The target is a SAICAR synthetase/ADE2 N-terminal domain-containing protein from Bilateria. Its binding site combines a β-strand with a helical face whose nonpolar side chains are bordered by charged ones.

Target sequence: MLSKECDMIPIEWVTRRLATGSFLKRLSGVPKGYRFHPLKHETLYKDDANHNPHWSVGQIISAKFKYNDVLIGPTEVDIMTRTYILVSEVLEKIWASYNCVLVNMKIEFGVDRSRKTGS

Starting minibinder, 70 residues: MSFYEEMQEILAKKLPQAEAYEPLRLYLKDEETGEPLPEEMQKKAIATLASLTPEEVDARIKRRLEELNQ

Predicted structure:
């Protein structure tokens, strides 16, 4: 039986409406619950020892993450960025349709271990 | 079919460069708890994405990116 597990890319794609959690631990002068307009879009490297530092798109590309034969390069990061922007926009509007605010969410991407590029 | 498989299939049809996207799977989580977003909201997101044309998808992305660059 083939495994359907994914290798997780260690990047959190965060949309932040309110200043809460780890964001407050990194900042001074921003009150708890401050509401961002427009939404704050952040990419964080998952490194608990260093408090999940902010990484730019350039830093993500430079890390050259590779899982099986899938390299996470500029094309892949561009696709993930567009996906992140689209999905966050859709979810925000769904929450708004219930008169609710999507507070903070994150997207993580995995690479399917059973998939191969070019066979 | 799991949520990430269903979402990936829809997005692959709506975004350019579907071949590069094909091995990717995405997971939607609450930032503070790390738990998956409510199943009902994920289903609504899937339904919305399925209803959009590629042109509408492109327009939503462009508009949001312009807002972020202000």
């Amino acid at each position: 039986m083939l495994s359907k597990e994914c290798d997780m890319i260690p990047i959190e794609w965060v949309t932040r409406r309110l200043a809460t959690g780890s964001f407050l631990k990194r900042l001074s002068g921003v009150p708890k619950g401050y509401r961002f307009h427009p939404l704050k879009h952040e990419t964080l490297y998952k490194d608990d020892a260093n408090h999940n530092p902010h990484w730019s798109v350039g830093q993500i590309i430079s890390a050259k993450f590779k899982y099986n034969d899938v390299l996470i390069g500029p094309t892949e990061v561009d696709i993930m960025t567009r996906t992140y922007i689209l999905v966050s926009e859709v979810l925000e509007k769904i929450w708004a349709s219930y008169n609710c605010v999507l507070v903070n969410m994150k997207i993580e991407f995995g690479v399917d271990r059973s998939r191969k590029t070019g066979s | 079919m799991s949520f990430y498989e269903e979402m990936q299939e829809i997005l692959a049809k709506k975004l350019p460069q579907a071949e590069a996207y094909e091995p990717l799977r995405l997971y939607l989580k609450d930032e503070e708890t790390g738990e998956p977003l409510p199943e009902e909201m994920q289903k609504k997101a899937i339904a919305t994405l399925a209803s959009l044309t590629p042109e509408e998808v492109d327009a939503r992305i462009k508009r949001r990116l312009e807002e972020l660059n202000q």

All structures and binding effects described here are computed, and none is measured. Each candidate is built on, and compared with, the best design so far, called the reference. Substituted residues belong to the binder, and the partners they touch belong to the target.

The first candidate is E31G/R64D. Binder Glu31 forms a salt bridge with target Arg16, while Arg64 lies against Ile85 and Glu89 and pairs with Glu92. Introducing both substitutions is predicted to leave binding about the same, so the starting design remains the reference. Gly31 keeps a backbone hydrogen bond to Asn104, and Asp64 still touches Ile85. Both salt bridges disappear, suggesting that they contribute little or that new contacts nearby compensate.

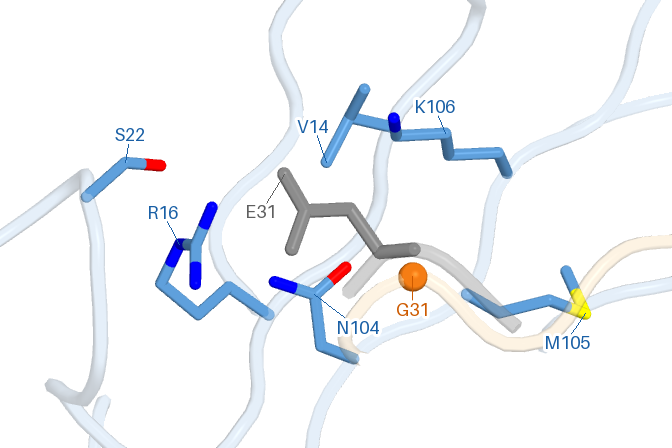
E31G near target Arg16 and Asn104, with the old side chain gray, the new residue orange and the target blue. Each close-up shows one of several predicted models, with close polar atoms joined by dashes; the text goes by what most predictions agree on, which may be fewer bonds.

In Y27M/K29R, the original Tyr27 rests on target Met8, and Lys29 pairs with Glu108. The variant is expected to be about as able to bind as the reference, which stays. Met27 gives up Met8, but both positions keep their backbone hydrogen bonds and Arg29 keeps the salt bridge, which probably preserves the strand pairing.

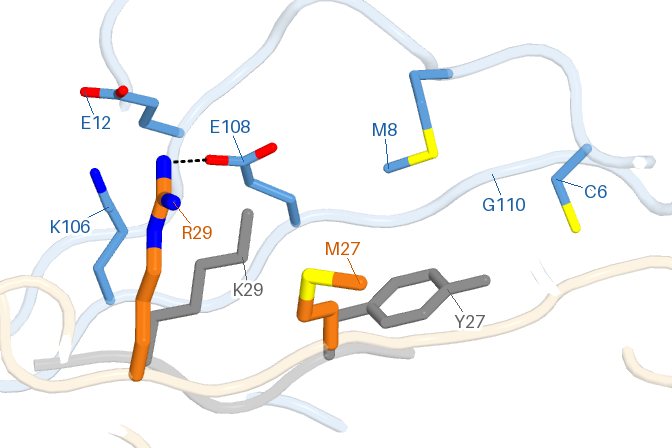
Y27M/K29R beside target Met8, Lys106 and Glu108.

L24N/L28F changes Leu24, which grazes target Ile9, Ile72 and Met80, and Leu28, which contacts Val87 and Ile107. Where these substitutions are made, predicted affinity slips. Phe28 keeps the same partners, while Asn24 hydrogen-bonds to Asp112 and binder Glu22 loses its salt bridge to Arg115. A polar residue at 24 may unsettle the strand, although added bulk at 28 could also matter.

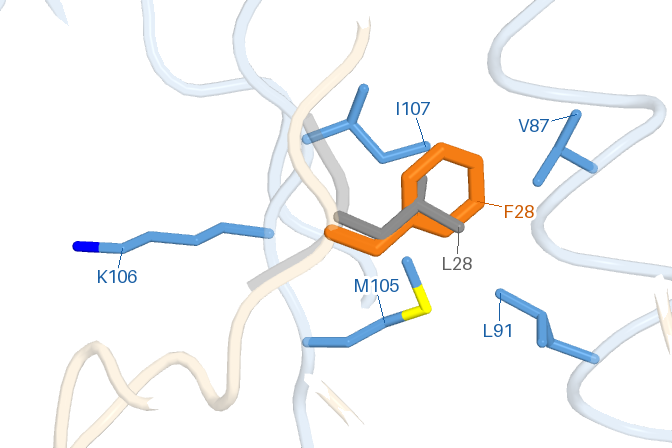
L28F among target Val87, Leu91 and Ile107.

M41I/R64L/L65M/L68Y alters two helices. Met41 touches target Ile94, Trp95 and Tyr98, Arg64 and Leu65 meet Ile85, and Leu68 meets His41. Carrying these substitutions, the binder is predicted to attach more firmly, and it becomes the reference. Ile41 and Leu64 retain the earlier packing, Met65 adds Thr81 and Arg82, and Tyr68 adds Thr81 and Ile85. Broader coverage of the target helix is a plausible cause, though no single substitution can be credited.

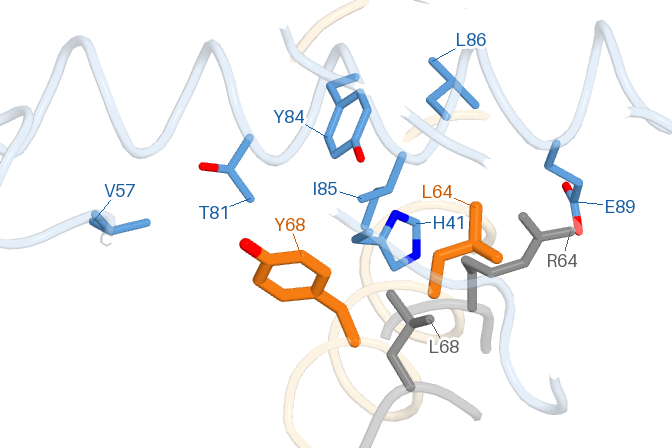
R64L/L68Y with target His41, Thr81, Ile85 and Glu89.

P16N/I61D replaces Pro16, which only brushes target Ile79, and Ile61, which lies on Arg82 and Leu86. For this binder, the modelled association is disfavored relative to the reference. Asn16 has no stable partner, and Asp61 forms a salt bridge with Arg82 but leaves Leu86. The charge pair may not repay the lost nonpolar contact, and removing proline may loosen the loop.

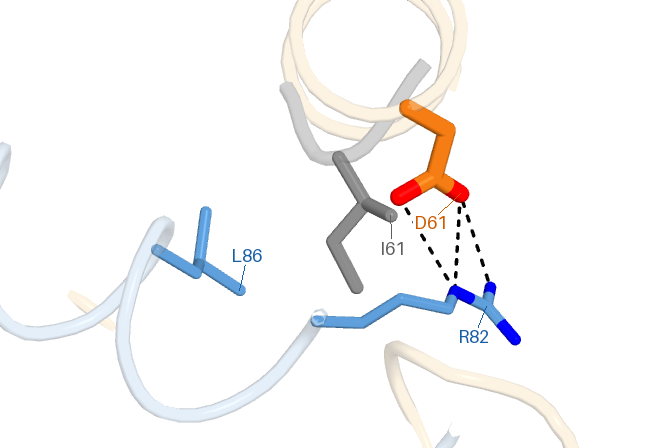
I61D facing target Arg82 and Leu86.

L15S/E31N concerns Leu15, on target Ile79, and Glu31, whose partners include Arg16, Ser22 and Asn104. Set against the reference, the variant is computed to bind more weakly. Ser15 makes no lasting contact, and Asn31 only skims Asn104 and Lys106. Since the earlier candidate with Gly31 was tolerated, suspicion falls on the missing leucine or the lost backbone bond to Asn104.

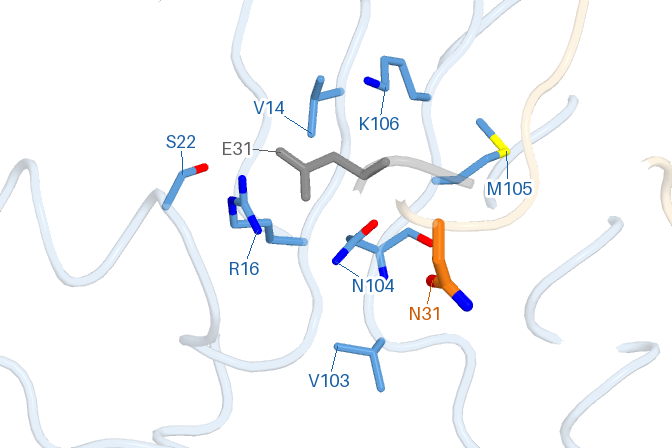
E31N near target Arg16, Ser22 and Asn104.

In Y21S/L24Q/T48V/Y68L, the outgoing Tyr21 touches target Ile79 and Thr83, Leu24 touches Met80, Thr48 touches Val90, and Tyr68 spans His41, Thr81 and Ile85. Introducing the set is predicted to lower binding. Val48 keeps its partner, but Ser21 and Gln24 hardly reach the target, and Leu68 holds only His41. Thinner packing at several places is the likely cost.

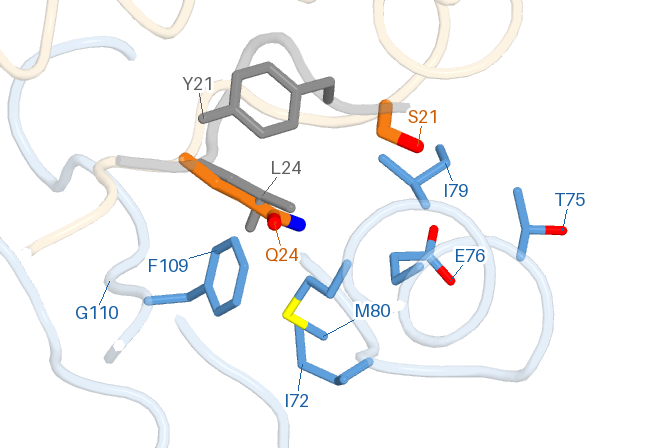
Y21S/L24Q with target Glu76, Ile79, Met80 and Phe109.

A20K/Y21F changes adjacent loop residues: Ala20, at the fringe of target Thr75 and Ile79, and Tyr21, on Ile79 and Thr83. The variant is expected to be better able to bind, and it becomes the reference. The binder shifts, Lys20 pairs with Glu76, and Phe21 settles into a pocket lined by Ile9, Val70, Ile72, Glu76, Ile79, Met80, Phe109 and Val111. The binder strand also takes new backbone partners. Without a hydroxyl, the ring is probably easier to bury in this largely nonpolar space, though the new salt bridge may share the credit.

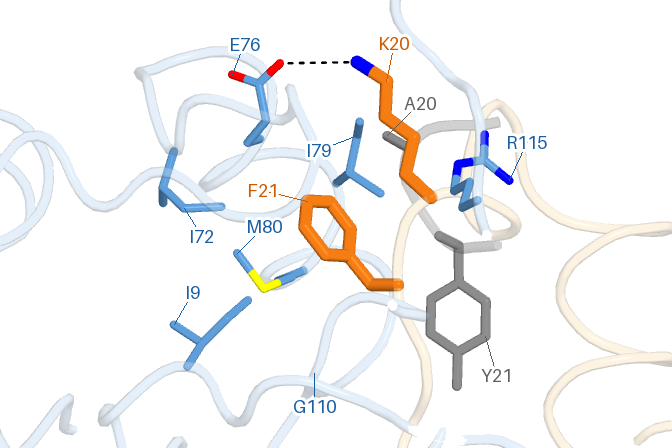
A20K/Y21F among target Ile9, Ile72, Glu76 and Met80, with the old binder laid onto the new pose.

L15I/E22G acts on Leu15, now against target Thr83 and Leu86, and Glu22, which pairs with Lys4 and bonds to the Gly110 backbone. Where this change is made, computed affinity falls. Ile15 keeps only Thr83, Gly22 disengages, and in the shifted pose binder Phe21 loses part of its pocket. A flexible glycine may support the neighboring ring poorly.

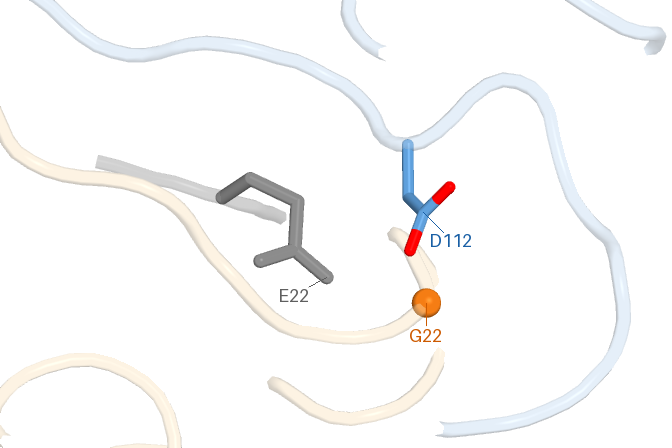
E22G near target Asp112, with the old binder laid onto the new pose.

L24N/Y27W replaces Leu24, which covers target Cys6, Met8, Phe109 and Gly110, and Tyr27, which bonds to the Lys106 backbone. Carrying this pair, the binder is predicted to attach far less firmly. Trp27 takes over the leucine's surface, and Asn24 moves to Asp112. This slide of the strand probably explains why binder Lys20 leaves Glu76 and Phe21 leaves Ile9 and Val70.

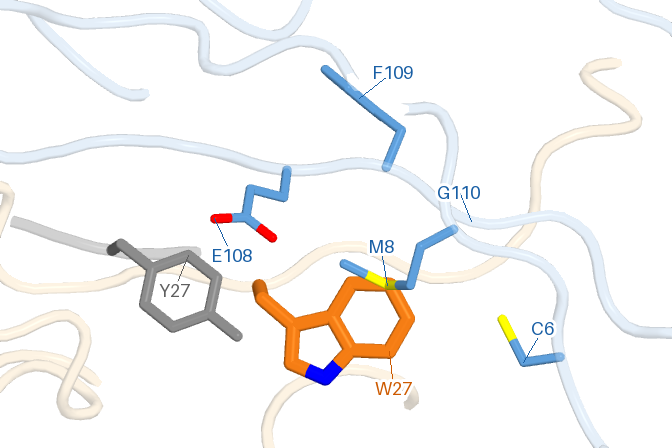
Y27W with target Cys6, Met8 and Phe109, the old binder overlaid on the new pose.

In D30T/E31K, the original Asp30 pairs with target Arg16 and hydrogen-bonds to Ser22, while the Glu31 backbone bonds to Lys106. For this candidate, predicted association is less favorable than for the reference. Thr30 touches Leu102 instead, and Lys31 finds no steady partner. Making the loop more positive likely suits the region around Arg16 poorly.

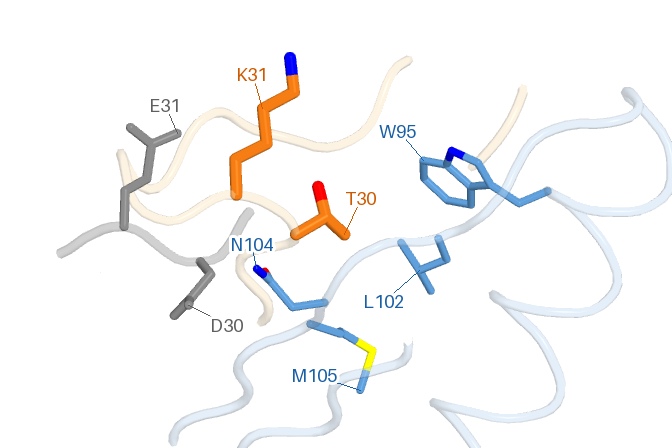
D30T/E31K near target Leu102 and Asn104, the old binder overlaid on the new pose.

K20E/D30L/K44V/R60K involves the salt bridges from Lys20, Asp30 and Arg60 to target Glu76, Arg16 and Glu89 respectively, along with Lys44 on Ile94 and Tyr98. Compared with the reference, the variant is modelled as binding much more weakly. The pose shifts, Glu20 and Leu30 disengage, and Val44 loses Tyr98, whereas Lys60 keeps the arginine's partners. The broken charge pairs at 20 and 30 are the likeliest causes.

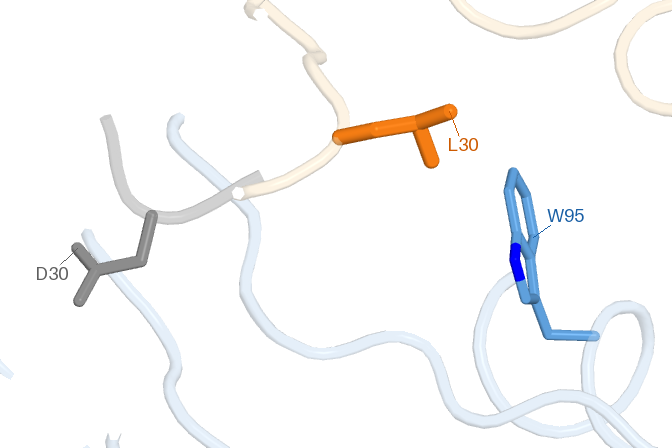
D30L and target Trp95, with the old binder laid onto the new pose.

F21L/R60F exchanges the pocket residue Phe21 and Arg60, which touches target Leu86 and pairs with Glu89. Introducing the two is expected to lower binding sharply. In an altered pose, Leu21 reaches only Ile79 and Phe60 only Lys93. Leucine may lack the size and flat shape the pocket needs, although the lost salt bridge confounds the comparison.

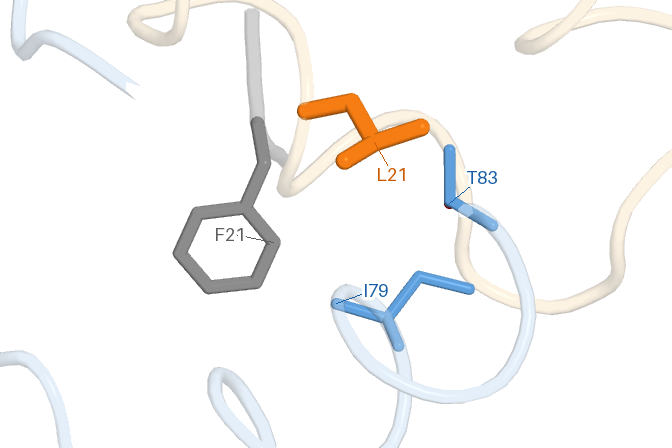
F21L beside target Ile79 and Thr83, the old binder overlaid on the new pose.

F21Y/L28V/I41T/K44E changes Phe21 together with Leu28, Ile41 and Lys44, which between them cover target Ile94, Trp95 and Tyr98. The variant is predicted to be far less able to bind. The binder shifts, leaving Tyr21 on Ile79 alone, which fits a penalty for burying its hydroxyl. Glu44 keeps its packing, but Val28 and Thr41 both leave Trp95, probably adding to the loss.

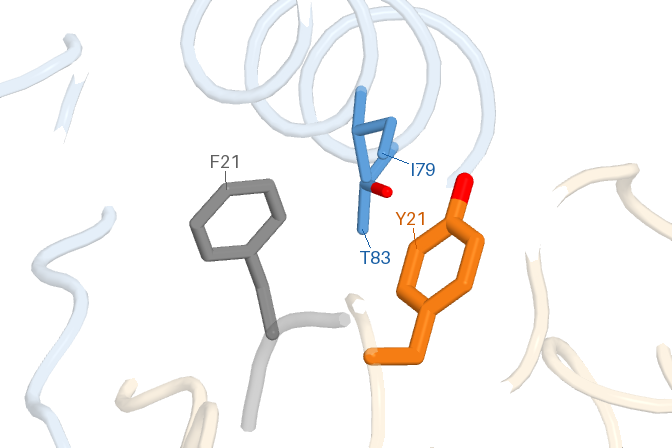
F21Y beside target Ile79 and Thr83, with the old binder laid onto the new pose.

P16K/I61F returns to Pro16, at the edge of target Ile79, and Ile61, on Arg82 and Leu86. Where these substitutions are made, modelled affinity drops steeply. Lys16 has no stable contact, Phe61 retains only Arg82, and binder Phe21 loses Ile9, Met80 and Phe109 as the pose changes. Proline's rigidity or isoleucine's fit may help seat the binder, but both candidates that test these positions change them together.

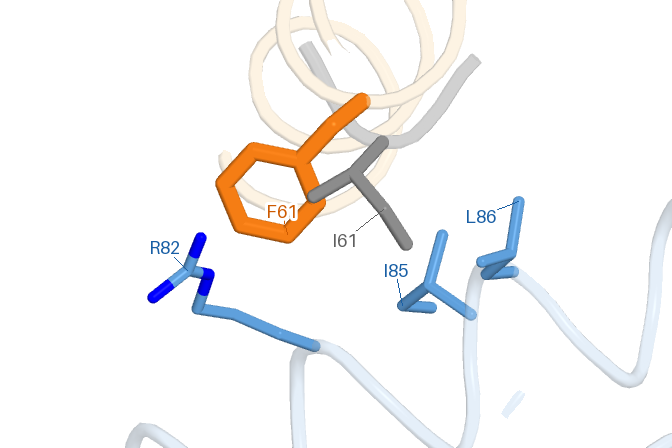
I61F with target Arg82, Ile85 and Leu86.

In R25K/L64F, the outgoing Arg25 holds target Glu108 by both a salt bridge and a backbone bond, and Leu64 rests on Ile85 and Glu89. Carrying these changes, the binder is expected to attach less firmly. Lys25 keeps the salt bridge without the backbone bond, and Phe64 trades Glu89 for Leu39. Looser strand pairing may be responsible, though the contacts do not settle it.

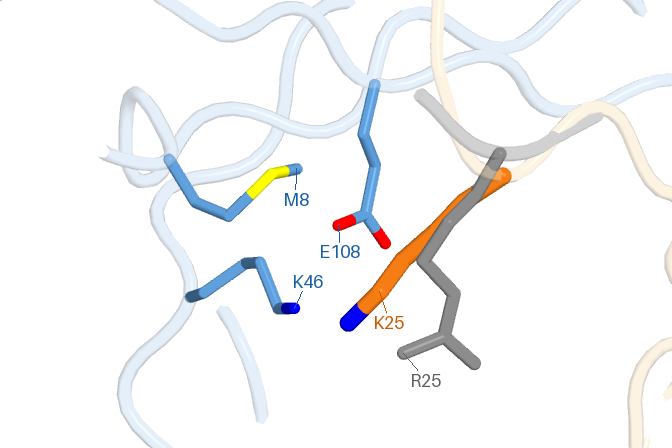
R25K near target Met8, Lys46 and Glu108.

Q17V/R60E replaces Gln17, on target Ile79, and Arg60, the partner of Glu89. For this binder, computed association is disfavored relative to the reference. Val17 still touches Ile79, but Glu60 now faces a like charge in Glu89. Repulsion plausibly contributes to the accompanying shift, which costs binder Lys20 its salt bridge and Phe21 some packing.

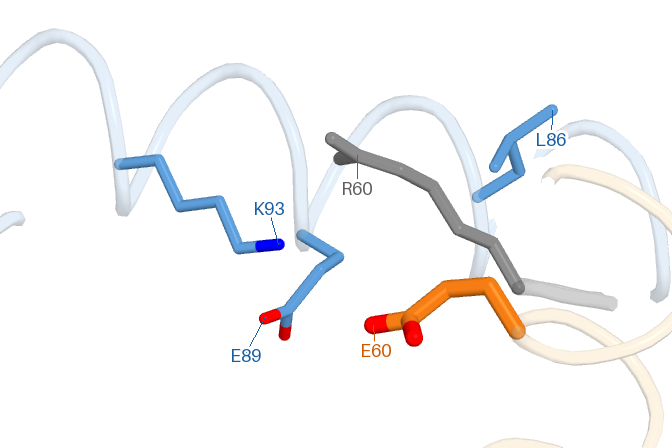
R60E with target Leu86, Glu89 and Lys93.

R25Y/Y27L alters Arg25, on target Met8 and Glu108, and Tyr27, bonded to the Lys106 backbone. Against the reference, the variant is predicted to bind more weakly. The backbone of Tyr25 now bonds to Gly110 and that of Leu27 to Glu108. The strand thus returns to its starting register, perhaps because the arginine's salt bridge no longer holds it in place.

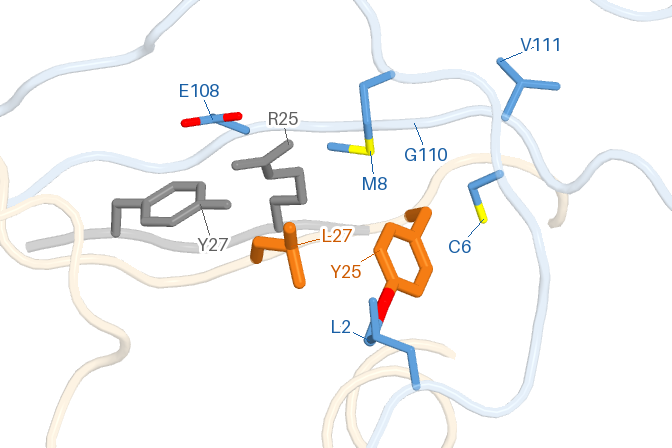
R25Y/Y27L with target Met8, Glu108 and Gly110, the old binder overlaid on the new pose.

The best design overall carries A20K/Y21F/M41I/R64L/L65M/L68Y. It is predicted to bind better than the start, and its interface is modelled with confidence.

Final sequence: MSFYEEMQEILAKKLPQAEKFEPLRLYLKDEETGEPLPEEIQKKAIATLASLTPEEVDARIKRLMEEYNQ

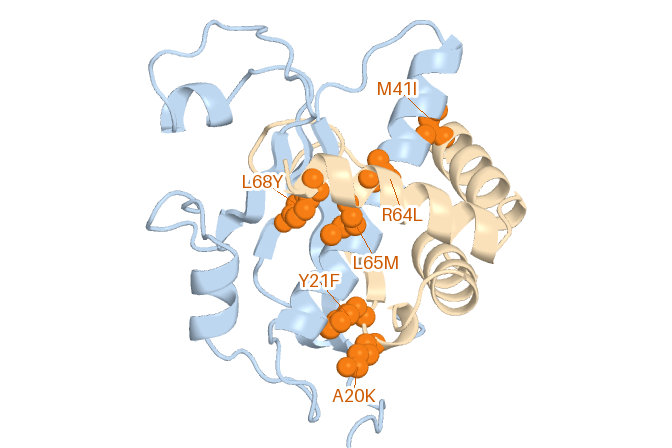
The whole final complex, with the target pale blue, the binder pale orange and side chains that differ from the start as orange spheres.

The predictions favor a binder that fills the target's nonpolar pocket with phenylalanine at position 21, beside a positive residue at 20 for Glu76. They favor a strand held in register by binder Glu22, Leu24 and Arg25, followed by an acidic residue at 30 for target Arg16. Along the target helix, they favor nonpolar side chains at binder positions 41, 61, 64 and 65, tyrosine at 68, and a positive charge at 60 opposite Glu89.

They disfavor a smaller or hydroxyl-bearing residue at 21, glycine at 22, a polar residue at 24, acids at 20 or 60, and the joint replacement of binder Pro16 and Ile61. Each preference is inferred from combined substitutions. The recurring warning is that changes elsewhere in the binder, even distant ones, can partly unseat Phe21 in the modelled complex.